Scientist: How does a binder grip a helical surface where exposed phenylalanines and leucines lie among arginine and lysine? It has to cover the greasy patches while accommodating the charges. Our target is 50S ribosomal protein L29 from an unclassified Rickettsia, and the binder is a nanobody.

The target sequence is: MTDLKSLKKEVVHKTIEELNKNLIFFKKELFNLRFQQTLGELKNTSRFSFVKKSIARINTELTKRSESEEY

The starting nanobody is: QVQLQESGGGLVQPGGSLRLSCAASGSIASNNLMGWYRQTPGNQRELVATILSGGSAYYADSLKGRFTISRENAENTVYLQMNSLKPEDTAIYYCKYVDMDSVDDDYKYWGQGTQVTVSS

A model of the two together, with the target as the first chain:
Amino acid sequence: MTDLKSLKKEVVHKTIEELNKNLIFFKKELFNLRFQQTLGELKNTSRFSFVKKSIARINTELTKRSESEEY
Amino acid sequence: QVQLQESGGGLVQPGGSLRLSCAASGSIASNNLMGWYRQTPGNQRELVATILSGGSAYYADSLKGRFTISRENAENTVYLQMNSLKPEDTAIYYCKYVDMDSVDDDYKYWGQGTQVTVSS
Repeated sequence: MTDLKSLKKEVVHKTIEELNKNLIFFKKELFNLRFQQTLGELKNTSRFSFVKKSIARINTELTKRSESEEY
Repeated sequence: QVQLQESGGGLVQPGGSLRLSCAASGSIASNNLMGWYRQTPGNQRELVATILSGGSAYYADSLKGRFTISRENAENTVYLQMNSLKPEDTAIYYCKYVDMDSVDDDYKYWGQGTQVTVSS
């Protein structure tokens, strides 16, 4: 997993399939981190923030591509 | 935009039982967690039990066997059955709701709390 600066650079170069795979991965991680937080067991708060922002950035890129899609 | 309404608290003698209810209303996410926490004066809220919208329940180890959490998804309502109550269970019980999929900061909500008092 890279930092947010590296993720921002990488997202624009990934295929839609790669972005969707990353999105599934981060959503699973978000669920686990949020469950840990709910139980009072969350240790890595910076990872929690990173995962949330990563999901948002991937969704933004997917939306950009859907608006410029050609057939 | 989730509102929680707790009910069912009150005064009970040691060894007695109570059933707490919490109804959630508003914009309810399909993948959510609801649960119960309790707080005594001077202490942080502590976990009692949680239950996912899929039905999986989790309990604090010290309370396992005496308390049972359940939910009715058609009504977005969770219940906490509390049996064999002890004076140590005296606390304000808070319902909690969590949107498990939200990336926004407004993903969790608390109820107003209901008092449970266990005293002879």

Colleague: Structures and outcomes here are computed rather than measured, with each effect drawn from a comparison of predicted interfaces. Numbering runs sequentially along each chain, not by an antibody scheme. Each mutant is built on, and judged against, the best design so far, the incumbent.

Scientist: Take binder leucine 33 to tyrosine in CDR1, with methionine 100 to isoleucine in CDR3. Is that enhancing, neutral or detrimental?

Colleague: Strongly detrimental, by prediction. Leu33 lies against target Phe35 and Thr38, while Met100 covers target Phe31, Arg34 and Phe35. The mutant cannot be placed reliably. A larger ring or a branched side chain may fit poorly, but either swap could be responsible.

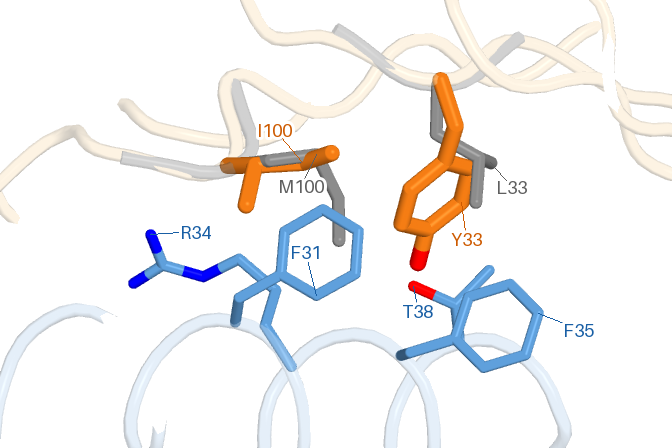
Leucine 33 to tyrosine and methionine 100 to isoleucine, overlaid on the earlier pose, with old side chains gray, new ones orange, and target Phe31, Arg34, Phe35 and Thr38 blue. The close-ups each come from a single predicted structure, whose polar contacts are dashed; the text goes by what most predictions agree on, which may be fewer bonds.

Scientist: Where does a CDR3 mutant with aspartate 101 to tyrosine and valine 103 to isoleucine stand?

Colleague: Far ahead in predicted binding, and it becomes the incumbent. Asp101 only grazes target Leu30 and Arg34, whereas Tyr101 rests against target Lys27 and Phe31. Ile103 keeps valine's contact with target Ile55 and adds Lys52 and Ala56. Binder Met100 loses its backbone hydrogen bond to target Arg34, but the pair's wider nonpolar coverage probably outweighs that.

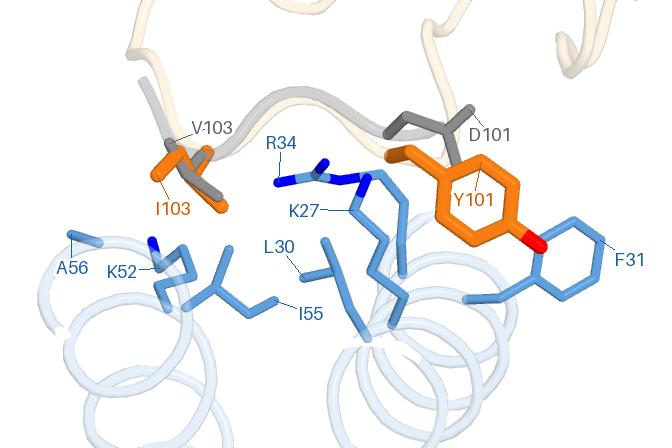
Aspartate 101 to tyrosine and valine 103 to isoleucine, with target Lys27, Phe31, Lys52, Ile55 and Ala56.

Scientist: Stronger or weaker with threonine 50 to aspartate in CDR2 and aspartate 99 to histidine in CDR3?

Colleague: Much weaker, as modelled. Thr50 sits at the edge of target Leu39, and the Asp99 backbone hydrogen-bonds to target Arg34. No dependable arrangement emerges for the mutant. A carboxylate beside leucine could be costly to strip of water, though the histidine may also contribute.

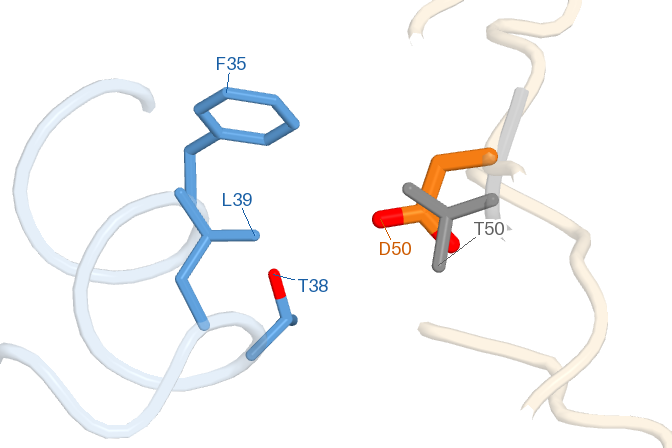
Threonine 50 to aspartate, with target Phe35, Thr38 and Leu39.

Scientist: Rate tyrosine 101 to aspartate with tyrosine 107 to phenylalanine, both in CDR3: positive, negative or null?

Colleague: Negative for predicted affinity. Position 101 gives up target Lys27 and Phe31. Tyr107 leans on target Arg34 and hydrogen-bonds to Gln37, but Phe107, lacking the hydroxyl, holds no lasting contact. Binder Asn31 picks up target Phe31, apparently too little to compensate.

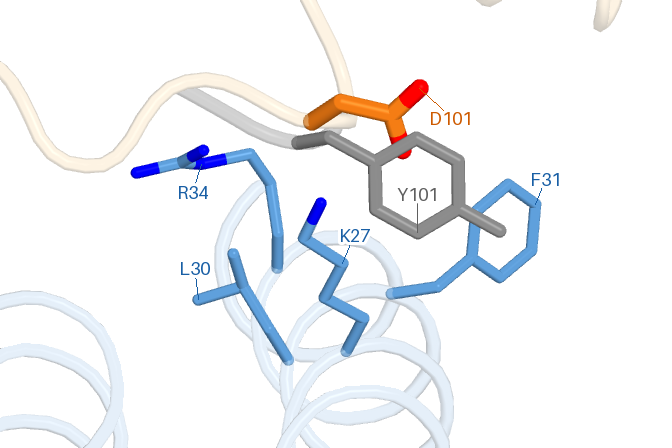
Tyrosine 101 to aspartate, with target Lys27, Leu30, Phe31 and Arg34.

Scientist: Does leucine 33 to alanine with tyrosine 101 to arginine gain or lose affinity?

Colleague: It is predicted to lose a great deal, and its position on the target is uncertain. Alanine is probably too short to reach target Phe35 and Thr38 as leucine does, while arginine brings positive charge to where tyrosine meets target Lys27. The two effects cannot be separated.

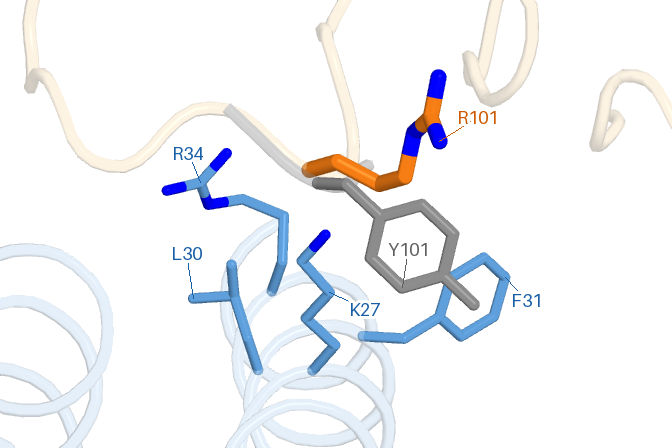
Tyrosine 101 to arginine, with target Lys27, Leu30, Phe31 and Arg34.

Scientist: Would valine 98 to alanine, in CDR3, with tyrosine 101 to aspartate bind less well than the incumbent?

Colleague: Yes, far less well in the prediction, with no trustworthy placement. The swaps trim the valine that meets target Arg34 and remove the ring against target Lys27 and Phe31. The earlier Asp101 mutant still docks, which suggests that Val98 matters, without isolating it.

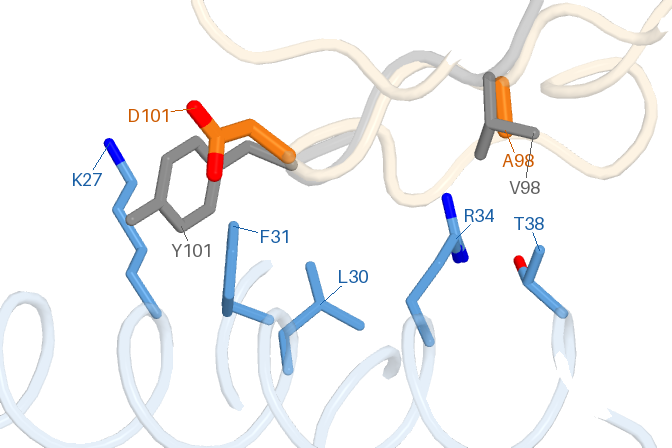
Valine 98 to alanine and tyrosine 101 to aspartate, with target Lys27, Phe31, Arg34 and Thr38.

Scientist: How would you classify aspartate 99 to glutamine with methionine 100 to asparagine?

Colleague: As highly detrimental to computed affinity. The incumbent bonds to target Arg34 through the backbone at 99 and lays Met100 across target Phe31, Arg34 and Phe35. The mutant's contacts are unresolved. Short, polar asparagine seems ill suited to those rings, although the glutamine cannot be cleared.

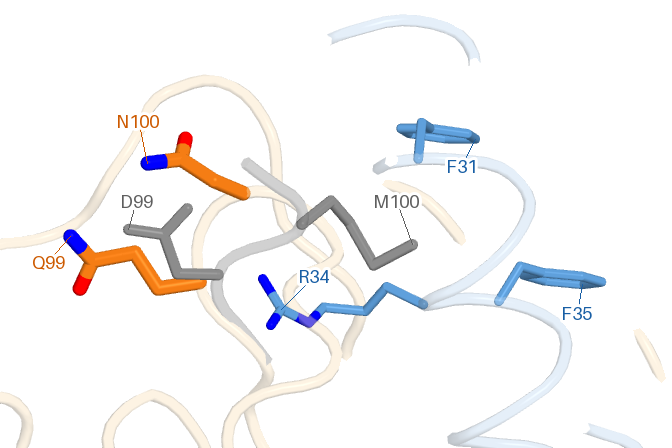
Aspartate 99 to glutamine and methionine 100 to asparagine, overlaid on the earlier pose, with target Phe31, Arg34 and Phe35.

Scientist: Where does tyrosine 101 to phenylalanine stand on its own?

Colleague: About level in predicted binding, so the incumbent stays. Phenylalanine meets target Lys27 and Phe31 just as tyrosine does, which suggests the hydroxyl adds little.

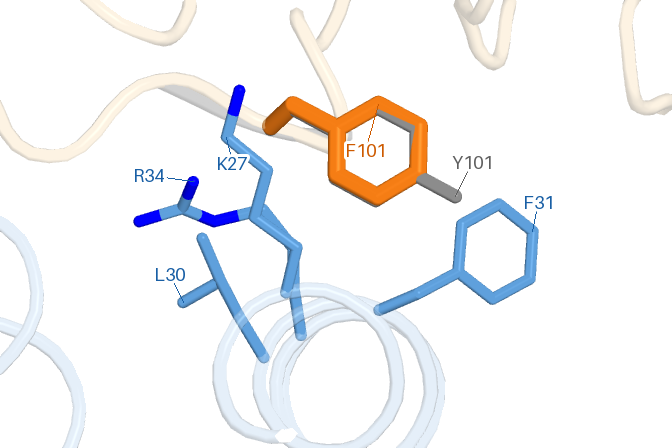
Tyrosine 101 to phenylalanine, with target Lys27, Leu30, Phe31 and Arg34.

Scientist: Pick the word for aspartate 99 to arginine: stronger or weaker?

Colleague: Stronger, as computed, and Arg99 is carried forward. The contacts do not explain it. The backbone hydrogen bond to target Arg34 fades to a glancing touch, and binder Tyr107 loses its hydrogen bond to target Gln37.

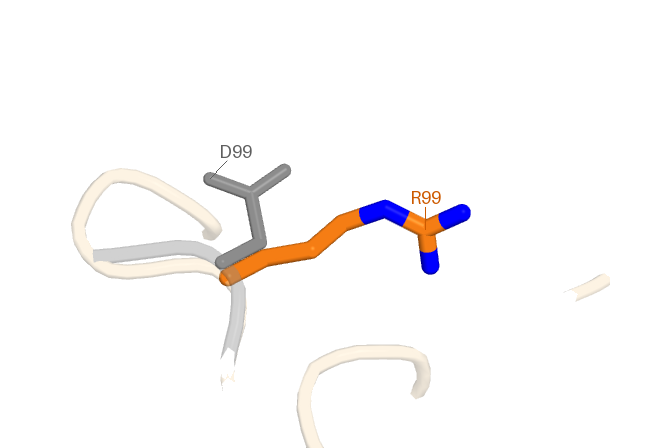
Aspartate 99 to arginine, with no target residue near enough to draw.

Scientist: How do you rate tyrosine 107 to alanine with lysine 108 to aspartate, at the end of CDR3?

Colleague: Positive for expected affinity, and both swaps join the incumbent. Tyrosine's contacts with target Arg34 and Gln37 shrink to a brush with Arg34. Asp108 just reaches target Gln37, where lysine has no regular partner. Elsewhere, the backbones of Arg99 and Met100 now hydrogen-bond to target Arg34, and framework Leu47 meets target Leu39. The pair may let the loop settle more snugly.

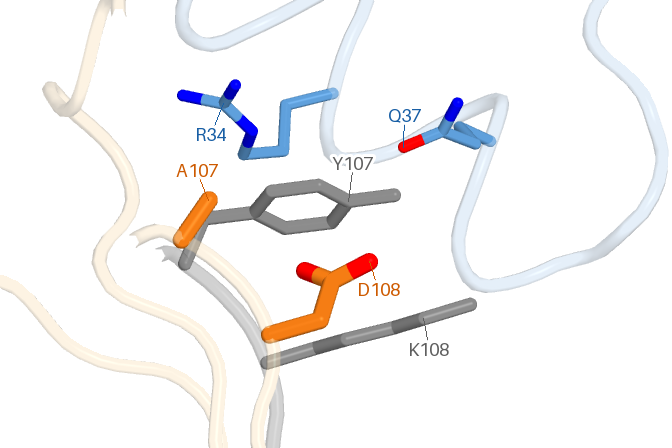
Tyrosine 107 to alanine and lysine 108 to aspartate, with target Arg34 and Gln37.

Scientist: Is affinity gained or lost with threonine 50 to leucine and, in CDR3, serine 102 to alanine?

Colleague: Neither, as predicted affinity is about unchanged, and the incumbent stays. Leu50 turns threonine's faint contacts into a firm one with target Thr38, but binder Leu47 leaves target Leu39, perhaps an even trade. Ala102 keeps the hydrogen bond to target Arg34, which comes from the backbone and needs no hydroxyl.

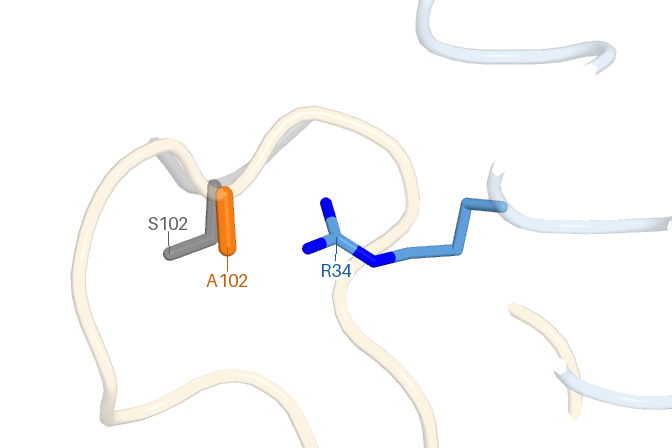
Serine 102 to alanine, with target Arg34.

Scientist: Would leucine 33 to histidine with tyrosine 101 to phenylalanine bind less well?

Colleague: Yes, much less well as modelled, and no convincing complex forms. Phe101 alone is neutral in an earlier incumbent, so suspicion falls on His33. Its polar ring probably cannot replace leucine against target Phe35 and Thr38.

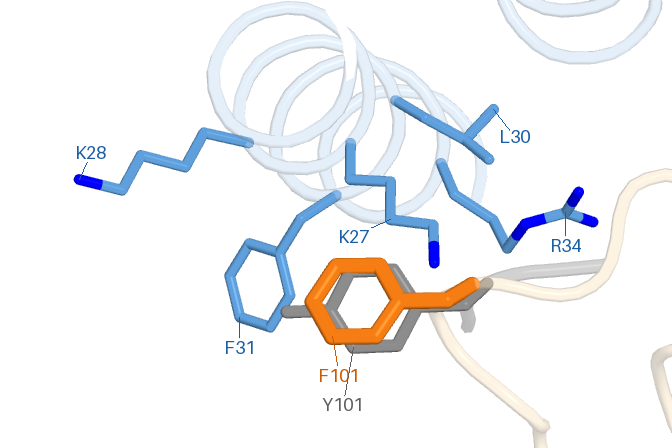
Tyrosine 101 to phenylalanine, with target Lys27, Lys28, Leu30, Phe31 and Arg34.

Scientist: Classify tyrosine 58 to arginine, in CDR2, with tyrosine 101 to histidine.

Colleague: Severely detrimental, by prediction. Arg58 keeps tyrosine's contact with target Leu39 and adds a salt bridge to target Glu41, while His101 holds target Phe31 but loses Lys27. Either swap may carry the cost. Exposed salt bridges often earn little because water already satisfies both charges, and this one does not rescue the mutant.

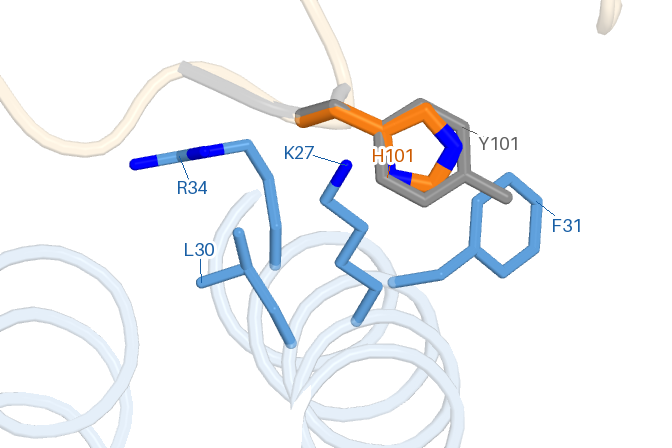
Tyrosine 101 to histidine, with target Lys27, Leu30, Phe31 and Arg34.

Scientist: Where does tyrosine 58 to glutamine with alanine 107 to leucine stand against the incumbent?

Colleague: Far behind in computed binding. Position 58 shifts from target Leu39 to Phe35, and Leu107 loses alanine's light touch on target Arg34. That arginine also loses its contact with binder Val98 and its bonds to the Arg99 and Met100 backbones. Binder Asp105 gains a salt bridge to target Lys52, but the loosening around Arg34 seems to matter more.

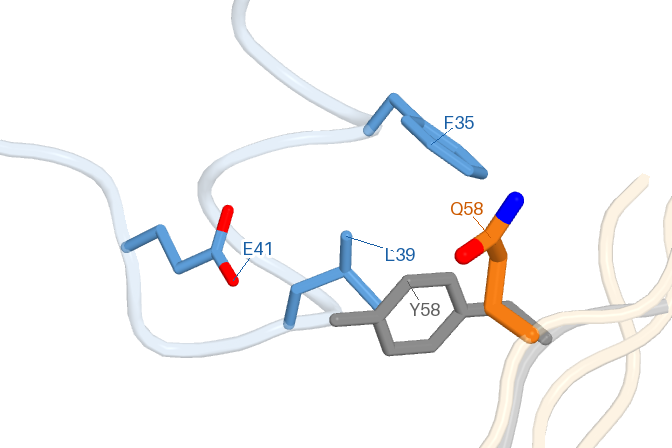
Tyrosine 58 to glutamine, with target Phe35, Leu39 and Glu41.

Scientist: Is binding stronger or weaker with tyrosine 58 to arginine and serine 102 to aspartate?

Colleague: Predicted to be far weaker. Tyr58 normally covers target Leu39 and the Ser102 backbone bonds to target Arg34, but this mutant's geometry is too uncertain to read. Aspartate near arginine sounds attractive, yet the other Arg58 mutant still docks, so Asp102 may add a problem of its own.

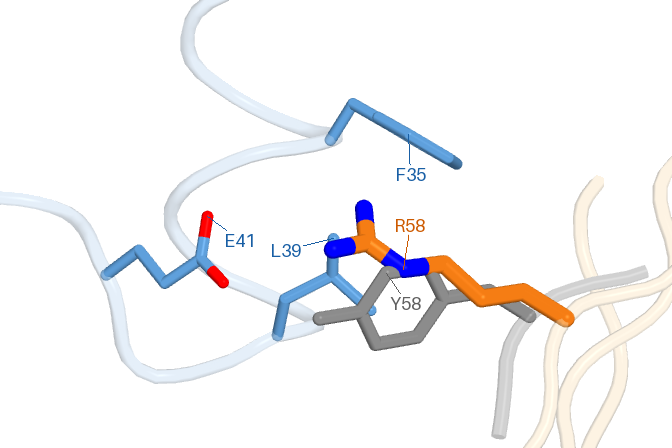
Tyrosine 58 to arginine, with target Phe35, Leu39 and Glu41.

Scientist: Is serine 102 to phenylalanine positive, negative or null?

Colleague: Negative for modelled affinity. The backbone hydrogen bond to target Arg34 survives, so the contacts leave the drop unexplained. With alanine apparently tolerated, this part of the loop may prefer a small side chain.

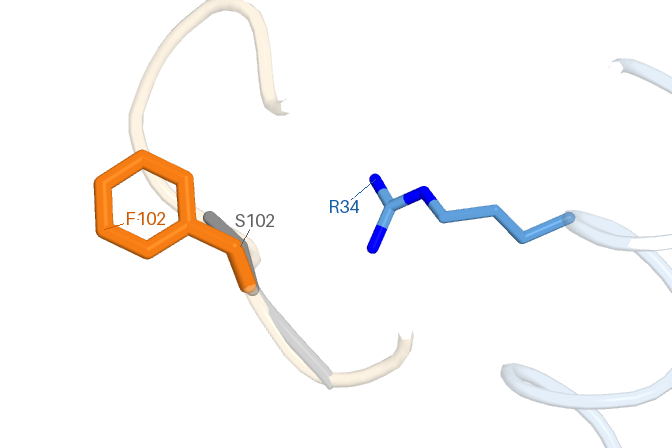
Serine 102 to phenylalanine, with target Arg34.

Scientist: Does tyrosine 101 to leucine with serine 102 to alanine gain or lose affinity?

Colleague: Neither, according to the prediction, and the incumbent stays. Leu101 takes over tyrosine's contacts with target Lys27 and Phe31, and Ala102 preserves the backbone bond to target Arg34. Position 101 seems to need hydrophobic bulk, aromatic or not.

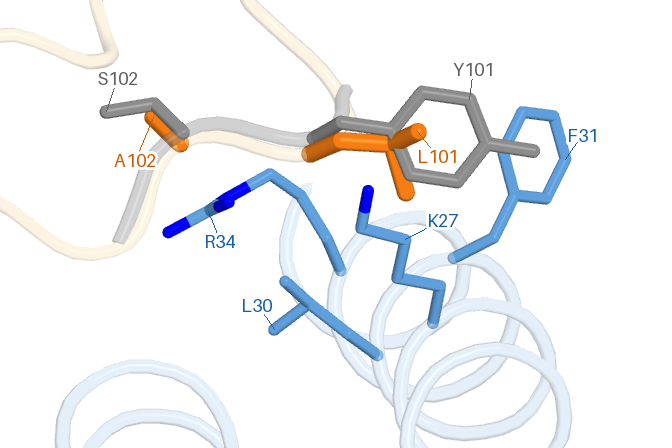
Tyrosine 101 to leucine and serine 102 to alanine, with target Lys27, Leu30, Phe31 and Arg34.

Scientist: Would valine 98 to leucine with methionine 100 to leucine bind less well?

Colleague: Yes, predicted binding falls sharply, leaving no reliable placement. Val98 and Met100 both meet target Arg34, and methionine also spans target Phe31 and Phe35. Both replacements remain hydrophobic, so shape probably matters at one or both positions.

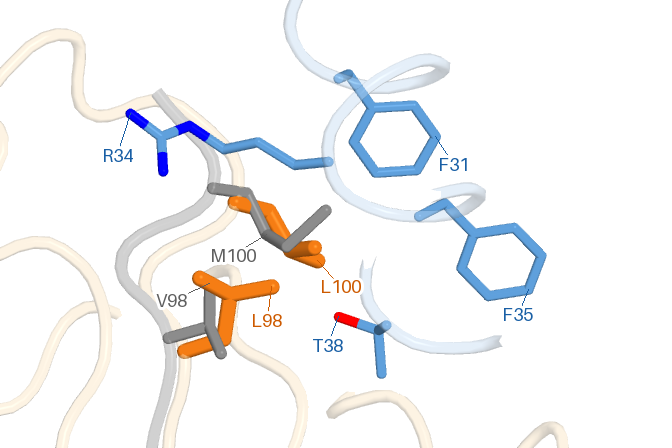
Valine 98 to leucine and methionine 100 to leucine, with target Phe31, Arg34, Phe35 and Thr38.

Scientist: Is leucine 33 to valine with arginine 99 to tyrosine enhancing, neutral or detrimental?

Colleague: Very detrimental to expected affinity. The shorter Val33 loses target Phe35 and only skims Thr38, while Tyr99 lacks the backbone bond to target Arg34. Binder Leu52, in CDR2, also comes away from target Phe31. Uncovering both rings is a plausible cause, though neither swap is isolated.

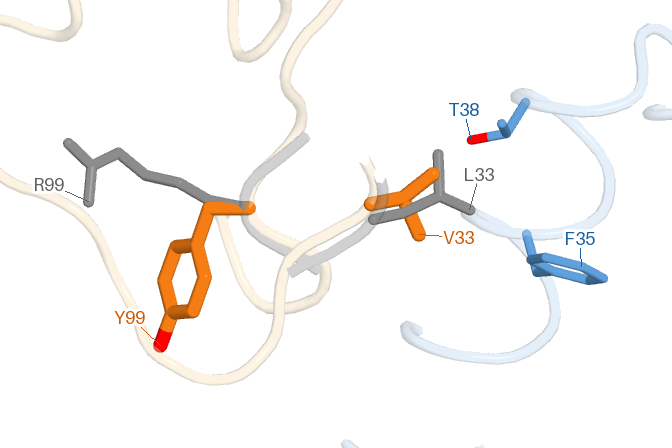
Leucine 33 to valine and arginine 99 to tyrosine, with target Phe35 and Thr38.

Scientist: Which design comes out best overall?

Colleague: The one carrying aspartate 99 to arginine, aspartate 101 to tyrosine, valine 103 to isoleucine, tyrosine 107 to alanine and lysine 108 to aspartate. It is predicted to bind far better than the start, with a confidently modelled interface.

Its sequence is: QVQLQESGGGLVQPGGSLRLSCAASGSIASNNLMGWYRQTPGNQRELVATILSGGSAYYADSLKGRFTISRENAENTVYLQMNSLKPEDTAIYYCKYVRMYSIDDDADYWGQGTQVTVSS

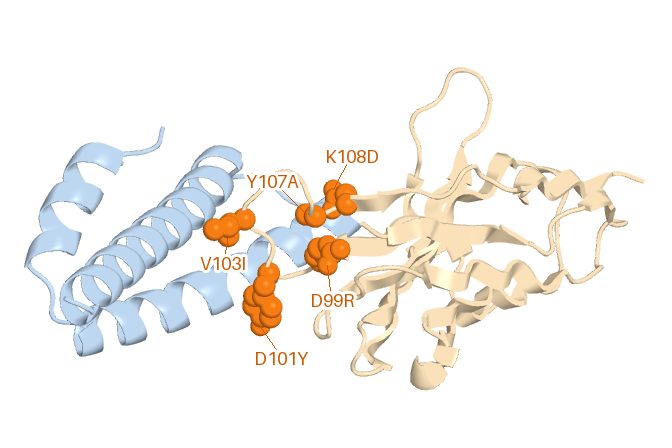
The whole final complex, with the target pale blue, the binder pale orange, and side chains that differ from the start as orange spheres.

Scientist: So what does this target want from a binder?

Colleague: The predictions favor well-fitted nonpolar cover. Binder Leu33, Leu52 and Met100 share target Phe31 and Phe35, binder Leu47 and Tyr58 cover target Leu39, and binder Ile103 lies against target Lys52, Ile55 and Ala56. At binder position 101, tyrosine, phenylalanine or apparently leucine serves against target Lys27 and Phe31.

They also favor holding target Arg34 with binder Val98 and the backbones of 99, 100 and 102, while framework Tyr37 hydrogen-bonds to the backbone of target Thr38. In the binder, arginine is preferred to aspartate at 99, serine or alanine suits 102, and Ala107 with Asp108 helps as a pair.

They argue against a bulky ring at 102. With less certainty, since those swaps come in pairs, they also argue against replacing Leu33, Tyr58, Val98 or Met100, or putting charge at 50, 101 or 102. Even a similar hydrophobic residue or a new salt bridge is no assurance of better predicted binding.